# Substitutions in a minibinder against ribosomal protein uL18

The starting design is a 66-residue helical minibinder that has no reliably predicted position on its target, the bacterial large ribosomal subunit protein uL18. Every structure here, and every gain, loss or tie, is computed rather than measured.

Target sequence: MNKNKLKAKRQWRRRKGARKTMIGTADKPRLAVYRSLNHVYAQVIDDLEGHTLASASTRDKGMGLDKTGGVEAAKAVGQKLAERASAAGVKKVVFDRGGFQYHGRVKALADGAREGGLQF

Starting binder sequence: QPYDAYENILDLLGKYLDDKKLGKELLQDIIKNPEKYAKLFPEGLADSKELYKNMIEDIIEEFFLQ

Folding the sequences together gives this model.
């Protein structure tokens, strides 16, 4: 069975550890990433107020993506997130890879967000 | 302390890794009846309801489909 169960347990352990040290504020919100098999999701979160200041994902309507599971789509999500975060007055973030490894779609999302002007 | 629903969902995932049927049923119930689980969604996070629904569906597909 249990390849997906073992993978989930490892991701949960990595996420738990990172969460204890990472808190977004209004001045430097947390850029939180979730990566599923076919999609990526990103939020810019003020953890103290409990409010998402901006979000973007491969599920967004109007993104015009032919393929949602690749690095090009993830980069587009990062660029859109940066655009929306800038409109909300956000410039600096703490990048929270959420227990995912920093490569592939997660890295592409971060690259797109940096190209769009987010500092981290 | 304020939380986002994403972190609450990941905590639930860790709790139900050994009982996938119960975990899947709980996640599906959260999608269908979000008001029943309002404690998982602090007031500011309600604005992202569609985002979290989509994330939960992907979590179910990746970790809880047989």
């Amino acid at each position: 069975m249990n390849k997906n169960k073992l993978k989930a347990k490892r991701q949960w352990r990595r996420r738990k550890g990172a969460r204890k040290t990472m808190i977004g504020t209004a001045d430097k919100p947390r850029l939180a990433v979730y990566r599923s098999l076919n999609h990526v999701y990103a939020q810019v979160i003020d953890d103290l107020e409990g409010h998402t200041l901006a979000s973007a994902s491969t599920r967004d309507k109007g993104m015009g993506l032919d393929k949602t599971g690749g690095v090009e789509a993830a980069k587009a999500v990062g660029q859109k997130l940066a655009e929306r975060a800038s409109a909300a007055g956000v410039k600096k973030v703490v990048f929270d890879r959420g227990g995912f490894q920093y490569h592939g779609r997660v890295k592409a999302l971060a690259d797109g967000a940096r190209e769009g002007g987010l500092q981290f | 302390q304020p939380y986002d629903a994403y972190e609450n969902i990941l905590d639930l995932l860790g709790k139900y890794l050994d009982d996938k049927k119960l975990g899947k049923e709980l996640l599906q119930d959260i999608i269908k009846n979000p008001e029943k689980y309002a404690k998982l969604f602090p007031e500011g996070l309600a604005d992202s309801k569609e985002l979290y629904k989509n994330m939960i569906e992907d979590i179910i597909e990746e970790f809880f489909l047989q």

Each mutant is made from the best design so far and compared with it.

## D58I

Problem: Up, down or flat: how does D58I affect predicted binding?

Solution: Down. An acid in binder helix 4 becomes a branched hydrophobic residue. Neither version docks convincingly, so contacts cannot explain the drop, and the starting design stays.

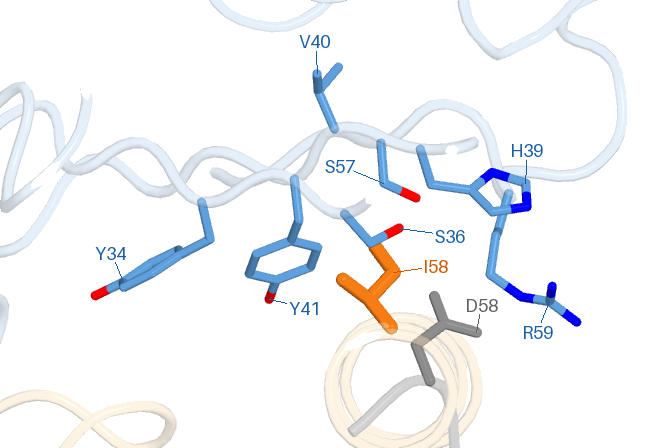
D58I, with the old side chain gray, the new one orange, and target residues including S36, Y41 and R59 blue. Dashes in these pictures mark polar contacts in a single prediction; the text counts only contacts that most of the models share.

## P2A + I59E

Problem: Should I prioritize P2A + I59E when choosing binders to make?

Solution: No particular reason; predicted binding is about the same. In the mutant, loop residue A2 grazes target M22, I23, R30 and D47, while E59 in helix 4 hydrogen-bonds to target Y34. These contacts bring no net advantage, and neither substitution is kept.

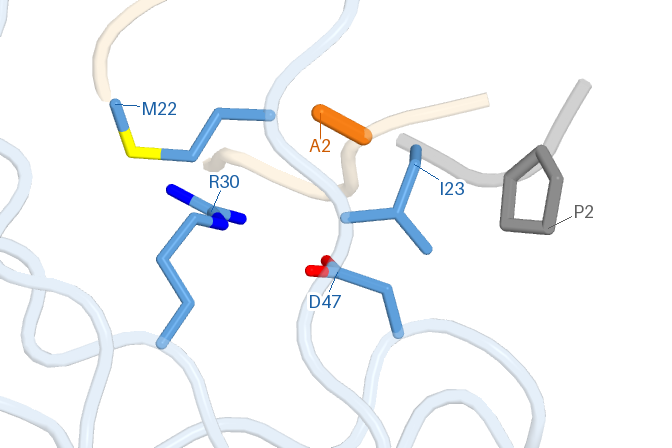
P2A near target M22, I23, R30 and D47, with the old binder overlaid on the new pose.

## E62K

Problem: Could you tell me whether E62K is expected to bind more tightly or more loosely?

Solution: More loosely, by prediction. Reversing this charge in helix 4 leaves the binder without a settled position, so no specific contact accounts for the loss. E62 stays.

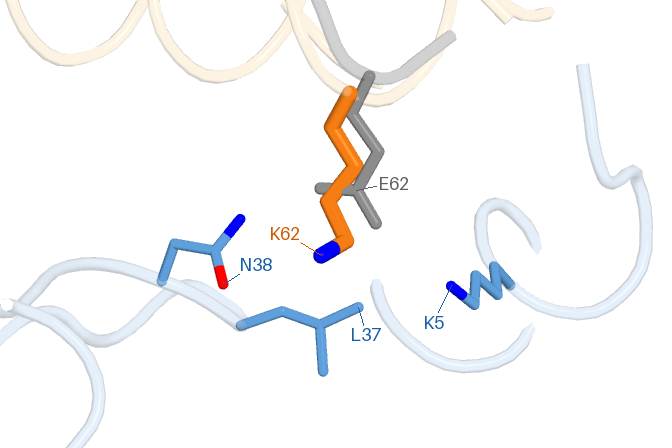
E62K near target K5, L37 and N38, with the old binder overlaid on the new pose.

## D58N

Problem: True or false: with D58N, predicted binding falls below that of the best design so far.

Solution: True, it is predicted to bind less well, and D58 stays. Asparagine keeps roughly the shape of aspartate but, like isoleucine, lacks its charge. The charge may therefore matter, though the placement remains too uncertain to show why.

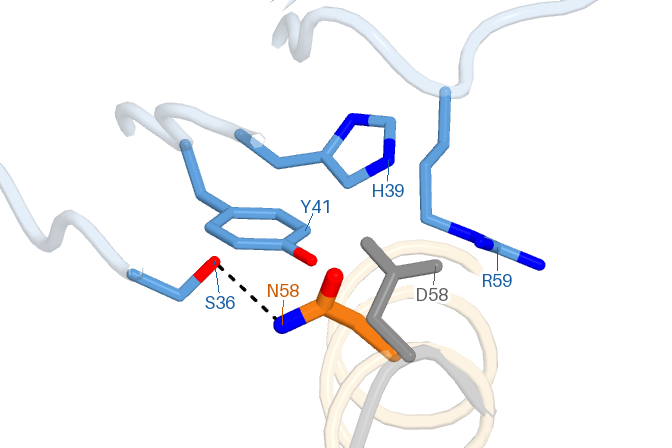
D58N near target S36, H39, Y41 and R59, with the old binder overlaid on the new pose.

## M55L + F63L

Problem: Is the binder predicted to bind better with M55L + F63L?

Solution: No, about the same. Both helix 4 positions remain hydrophobic, and the binder still finds no dependable seat. The pair is set aside.

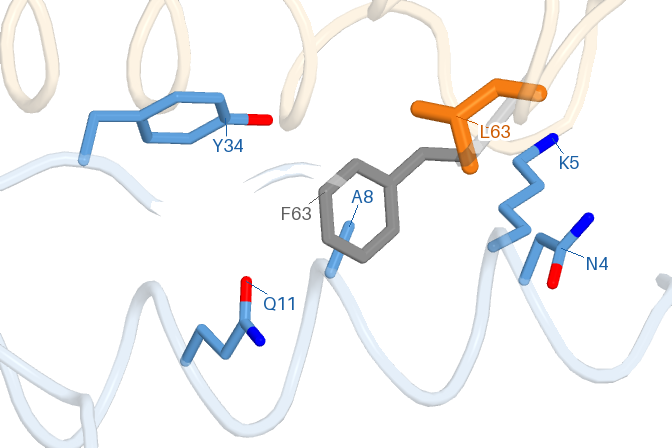
F63L with target N4, K5, A8, Q11 and Y34.

## G14E + S48Q

Problem: In your opinion, does G14E + S48Q push predicted affinity up or down?

Solution: Up, by a wide margin. The previously unsettled binder now has a defined interface. E14 in helix 1 lies against target K16 and forms a salt bridge that glycine could not make. Loop residue Q48, longer than serine, rests on target T52 and hydrogen-bonds to target S55. The two plausibly anchor separate parts of the binder, but their contributions cannot be separated here. Both are carried forward.

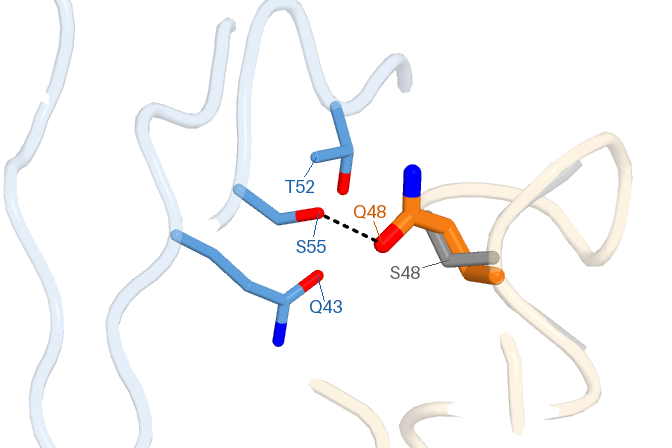
S48Q with target Q43, T52 and S55.

## L10R + Y52L

Problem: Up, down or flat: what does L10R + Y52L do to modelled binding?

Solution: Sharply down. L10 in helix 1 touches target W12 and R15, whereas arginine keeps only W12, perhaps because R15 repels it. In helix 4, leucine cannot replace the hydrogen bond from Y52 to target Q43. Contacts near the binder's N-terminus also go, and new salt bridges from E57 and E61 to target R59 do not compensate. The pair is dropped.

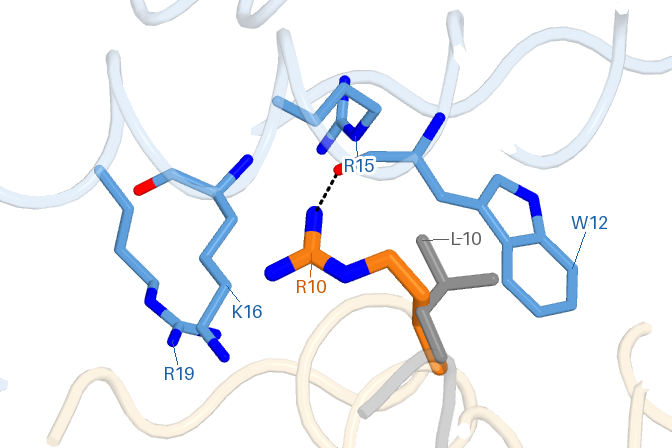
L10R with target W12, R15, K16 and R19.

## E14A + M55F

Problem: Should E14A + M55F be a priority to make?

Solution: No, deprioritize it; predicted binding falls steeply. Alanine removes the salt bridge to target K16, while a rigid ring replaces the flexible M55 that fits against target Y34 and Y41. The binder loses its defined position, and either change could be responsible.

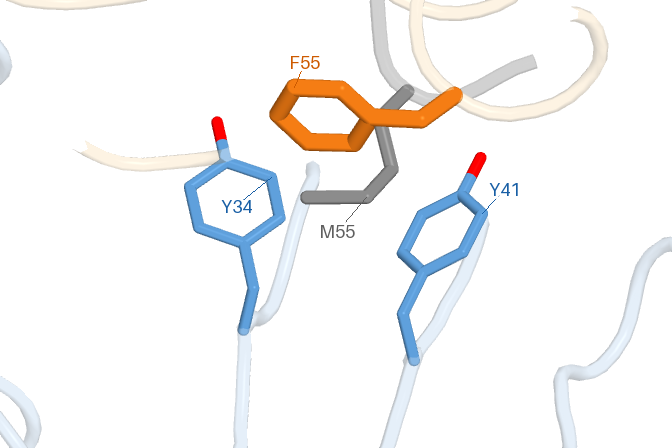
M55F with target Y34 and Y41.

## E43M + Q48S

Problem: Would you expect E43M + Q48S to bind more tightly or more loosely?

Solution: Far more loosely in the model. Binder loop residue E43 leans on target I45 and forms a backbone-to-backbone hydrogen bond with target T52; methionine instead sits against target G50. The shorter S48 loses the hydrogen bond to target S55 and only brushes T52. The loop seems to lose its hold on this strand, and neither change is kept.

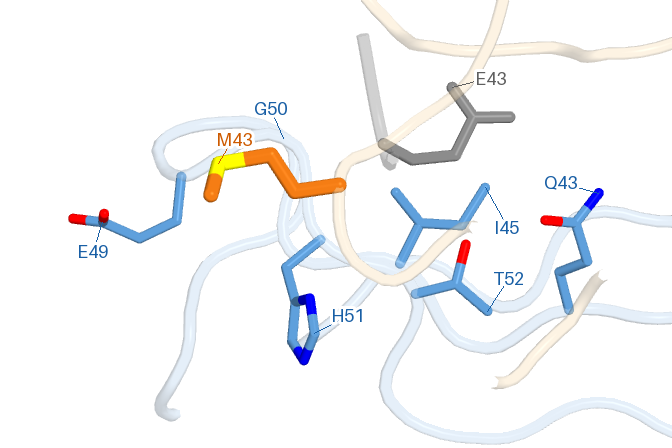
E43M with target residues including I45, G50 and T52.

## E43L + M55W

Problem: True or false: E43L + M55W is predicted to bind less well than the best design so far.

Solution: True, and by a lot. With no reliable placement left, the old contacts of E43 with target I45 and T52, and of M55 with target Y34 and Y41, cannot be traced. Tryptophan, like phenylalanine, may be too bulky at 55, but neither is tested alone. The mutant is discarded.

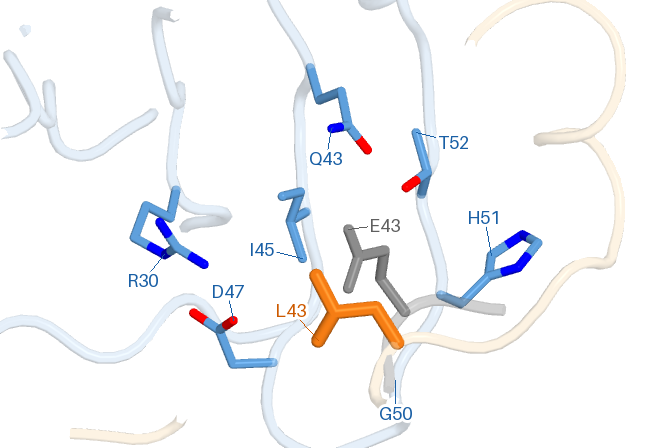
E43L with target residues including Q43, I45 and T52.

## E57D + E62Y

Problem: Does E57D + E62Y give better predicted binding?

Solution: No, much worse. In helix 4, E57 only skims target R59, while E62 lies against target S36 and L37 and hydrogen-bonds to the L37 backbone. The mutant no longer docks clearly. Replacing the more engaged acid with a ring may be the costlier change, though shortening E57 could contribute. Both glutamates stay.

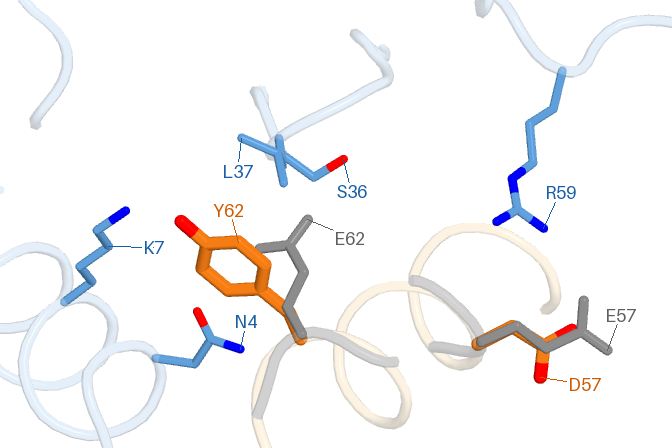
E57D + E62Y with target N4, K7, S36, L37 and R59.

## D18E + D58R

Problem: Would you say D18E + D58R moves computed affinity up or down?

Solution: Far down. Binder loop residue D18 forms salt bridges with target K5 and K9. D58 hydrogen-bonds to target S36 and Y41 and pairs with target R59, so arginine would put like charges together. The mutant has no trustworthy placement and is rejected. All three replacements of D58 suggest a preference for the acid, although lengthening D18 may also hurt.

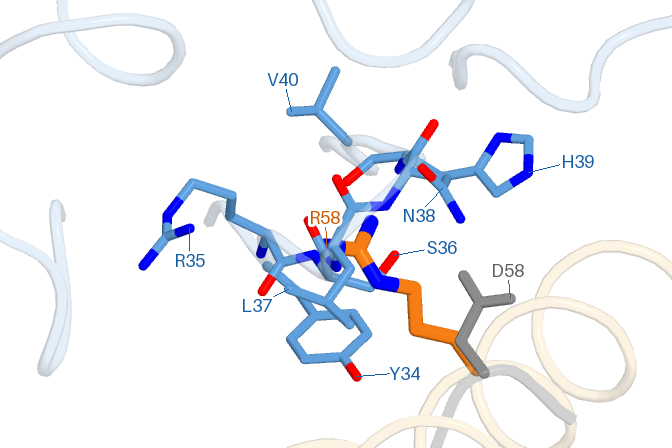
D58R overlaid on the earlier design's pose, with target residues including R35, S36 and H39.

## E43A

Problem: Up, down or flat: how does E43A alone affect predicted binding?

Solution: Down, heavily. The packing against target I45 and the backbone bond to target T52 give way to faint contact with target G50 and H51. Farther off, binder Q1 and Y6 lose their packing on target K20 and F100. Alanine has the same backbone groups as glutamate, so the loop probably sits differently in this design. E43 stays.

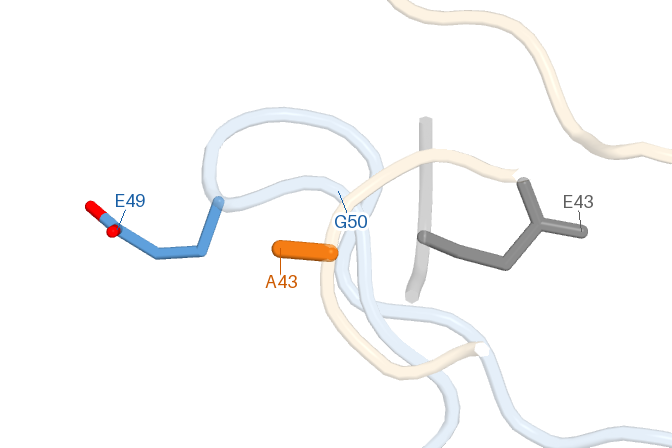
E43A near target E49 and G50, with the old binder overlaid on the new pose.

## F41M

Problem: Should I put F41M high on my list of binders to make?

Solution: No, leave it out; predicted binding drops greatly. Neither side chain at this loop position touches the target consistently, so direct contacts do not explain it. Binder L45 gains target A54, while Q1 and Y6 lose target K20 and F100. The phenylalanine may support the binder's own shape.

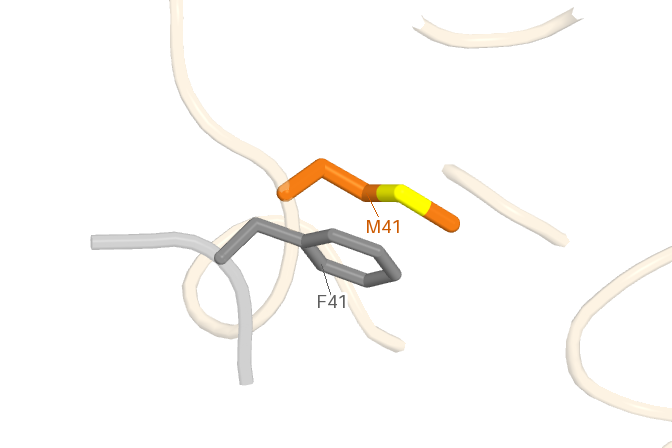
F41M, with no target residue close enough to be drawn.

## D4W + Y6K

Problem: Can you tell me whether D4W + Y6K tightens or loosens modelled binding?

Solution: It loosens modelled binding severely. Loop residue D4 forms a salt bridge with target R30, whereas tryptophan hardly reaches target D47 and G50. Y6 in helix 1 contacts target Y34 and F100; lysine keeps Y34 but brings a positive charge near target R15. Both changes look electrostatically unfavorable, even though binder E7 takes over the bridge to R30. Neither is kept.

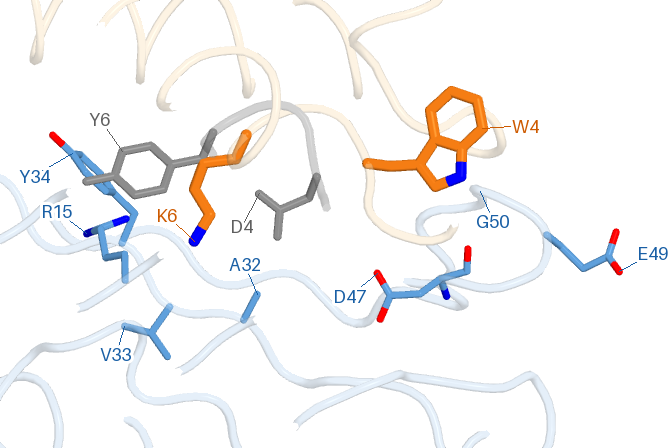
D4W + Y6K with target residues including R15, Y34, D47 and G50.

## L51F + N54D

Problem: True or false: with L51F + N54D, predicted binding is weaker than for the best design so far.

Solution: False; it is predicted to bind better. In helix 4, L51 contacts only target Q43, while phenylalanine spreads over target strand residues Y41, A42, Q43, S55 and A56. N54 touches target Y41 and R59; D54 stays against R59, and its backbone-mediated hydrogen bond switches from Y41 to R59. A broad ring plausibly suits the sheet, and an acid the nearby arginine, but neither is tested separately.

The binder also shifts, gaining a backbone bond from G44 to target G50 and losing the contact between Y6 and target F100. Both substitutions are carried forward.

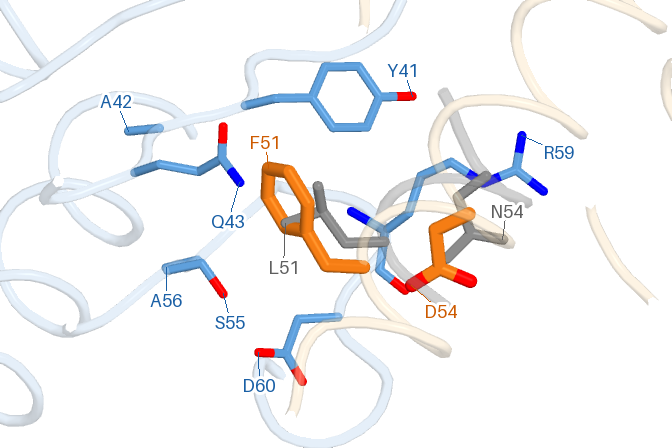
L51F + N54D with target residues including Y41, Q43, S55 and R59.

## Y6F + E14G

Problem: Is binding expected to improve with Y6F + E14G?

Solution: No, it is predicted to worsen. In the best design so far, Y6 hydrogen-bonds to target K9 and E14 now pairs with target R10. Removing the hydroxyl and the acid eliminates both links. The binder shifts, with F6 settling on a target patch that includes A32, Y34 and Y41, and G14 just grazing target W12. The added packing apparently does not make up the loss, and the pair is dropped.

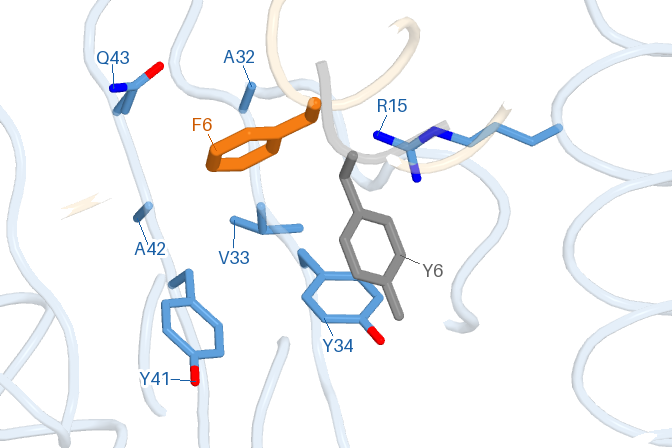
Y6F with target residues including A32, Y34, Y41 and Q43.

## E43A with F51 and D54 present

Problem: In your view, does E43A push predicted affinity up or down in this background?

Solution: Up, and it is kept. This time alanine preserves the packing against target I45 and the backbone hydrogen bonds with target T52, while binder Y52 gains packing against target Q43. The unchanged local contacts do not explain the gain. Perhaps F51 and D54 seat the binder so that the loop holds its place without glutamate.

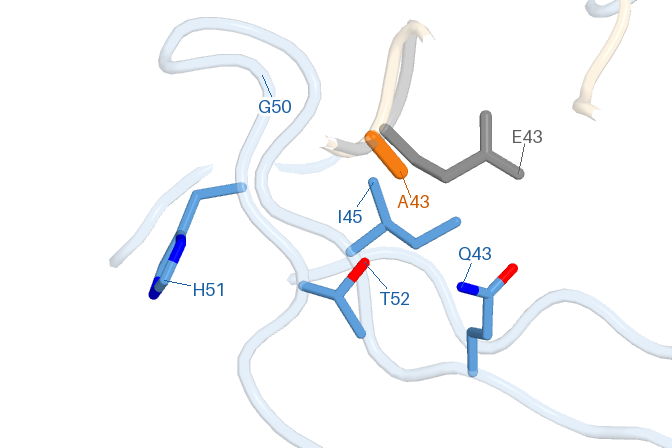
E43A with target Q43, I45, G50, H51 and T52.

## What uL18 wants from a binder

The best design overall carries G14E + E43A + S48Q + L51F + N54D. It has a confidently modelled interface and is predicted to bind far better than the start.

Final binder sequence: QPYDAYENILDLLEKYLDDKKLGKELLQDIIKNPEKYAKLFPAGLADQKEFYKDMIEDIIEEFFLQ

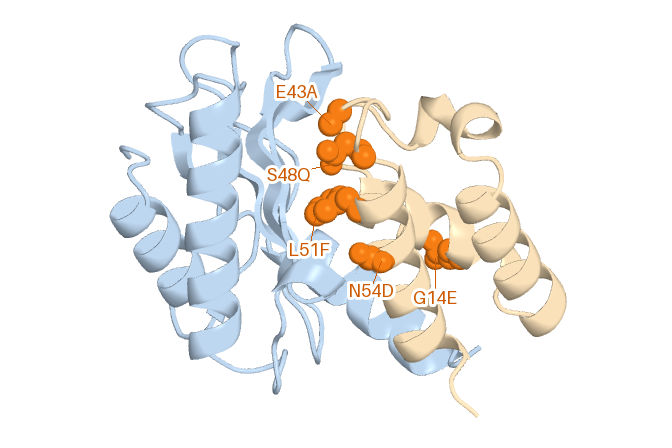
The final complex, with the target pale blue, the binder pale orange, and side chains that differ from the start as orange spheres.

The predictions favor a binder that covers the target's strands with helix 4 and the preceding loop. Aromatic F51 spans the surface around target Y41, Q43 and S55, with flexible M55 against Y41. Polar Q48 and Y52 hydrogen-bond to target Q43, and Q48 also to S55. Binder positions 43 and 44 pair their backbones with target T52 and G50, although alanine at 43 is favored only after L51F + N54D.

Around this center, the predictions favor acids facing the target's basic residues. Binder D54, E57, D58 and E61 gather at target R59, with D58 also hydrogen-bonding to target S36 and Y41. Binder D4 pairs with target R30, while Y6 and E7 rest on target Y34. Glutamate at 14 accompanies the large early gain, though it is not among the final contacts.

The predictions argue against removing the acid at 58, reversing the charge at 62, or exchanging F41 for methionine. On the less certain evidence of paired substitutions, they also disfavor bulky rings at 55, positive charges at 6 or 10 near target R15, and small side chains at 14 or 48.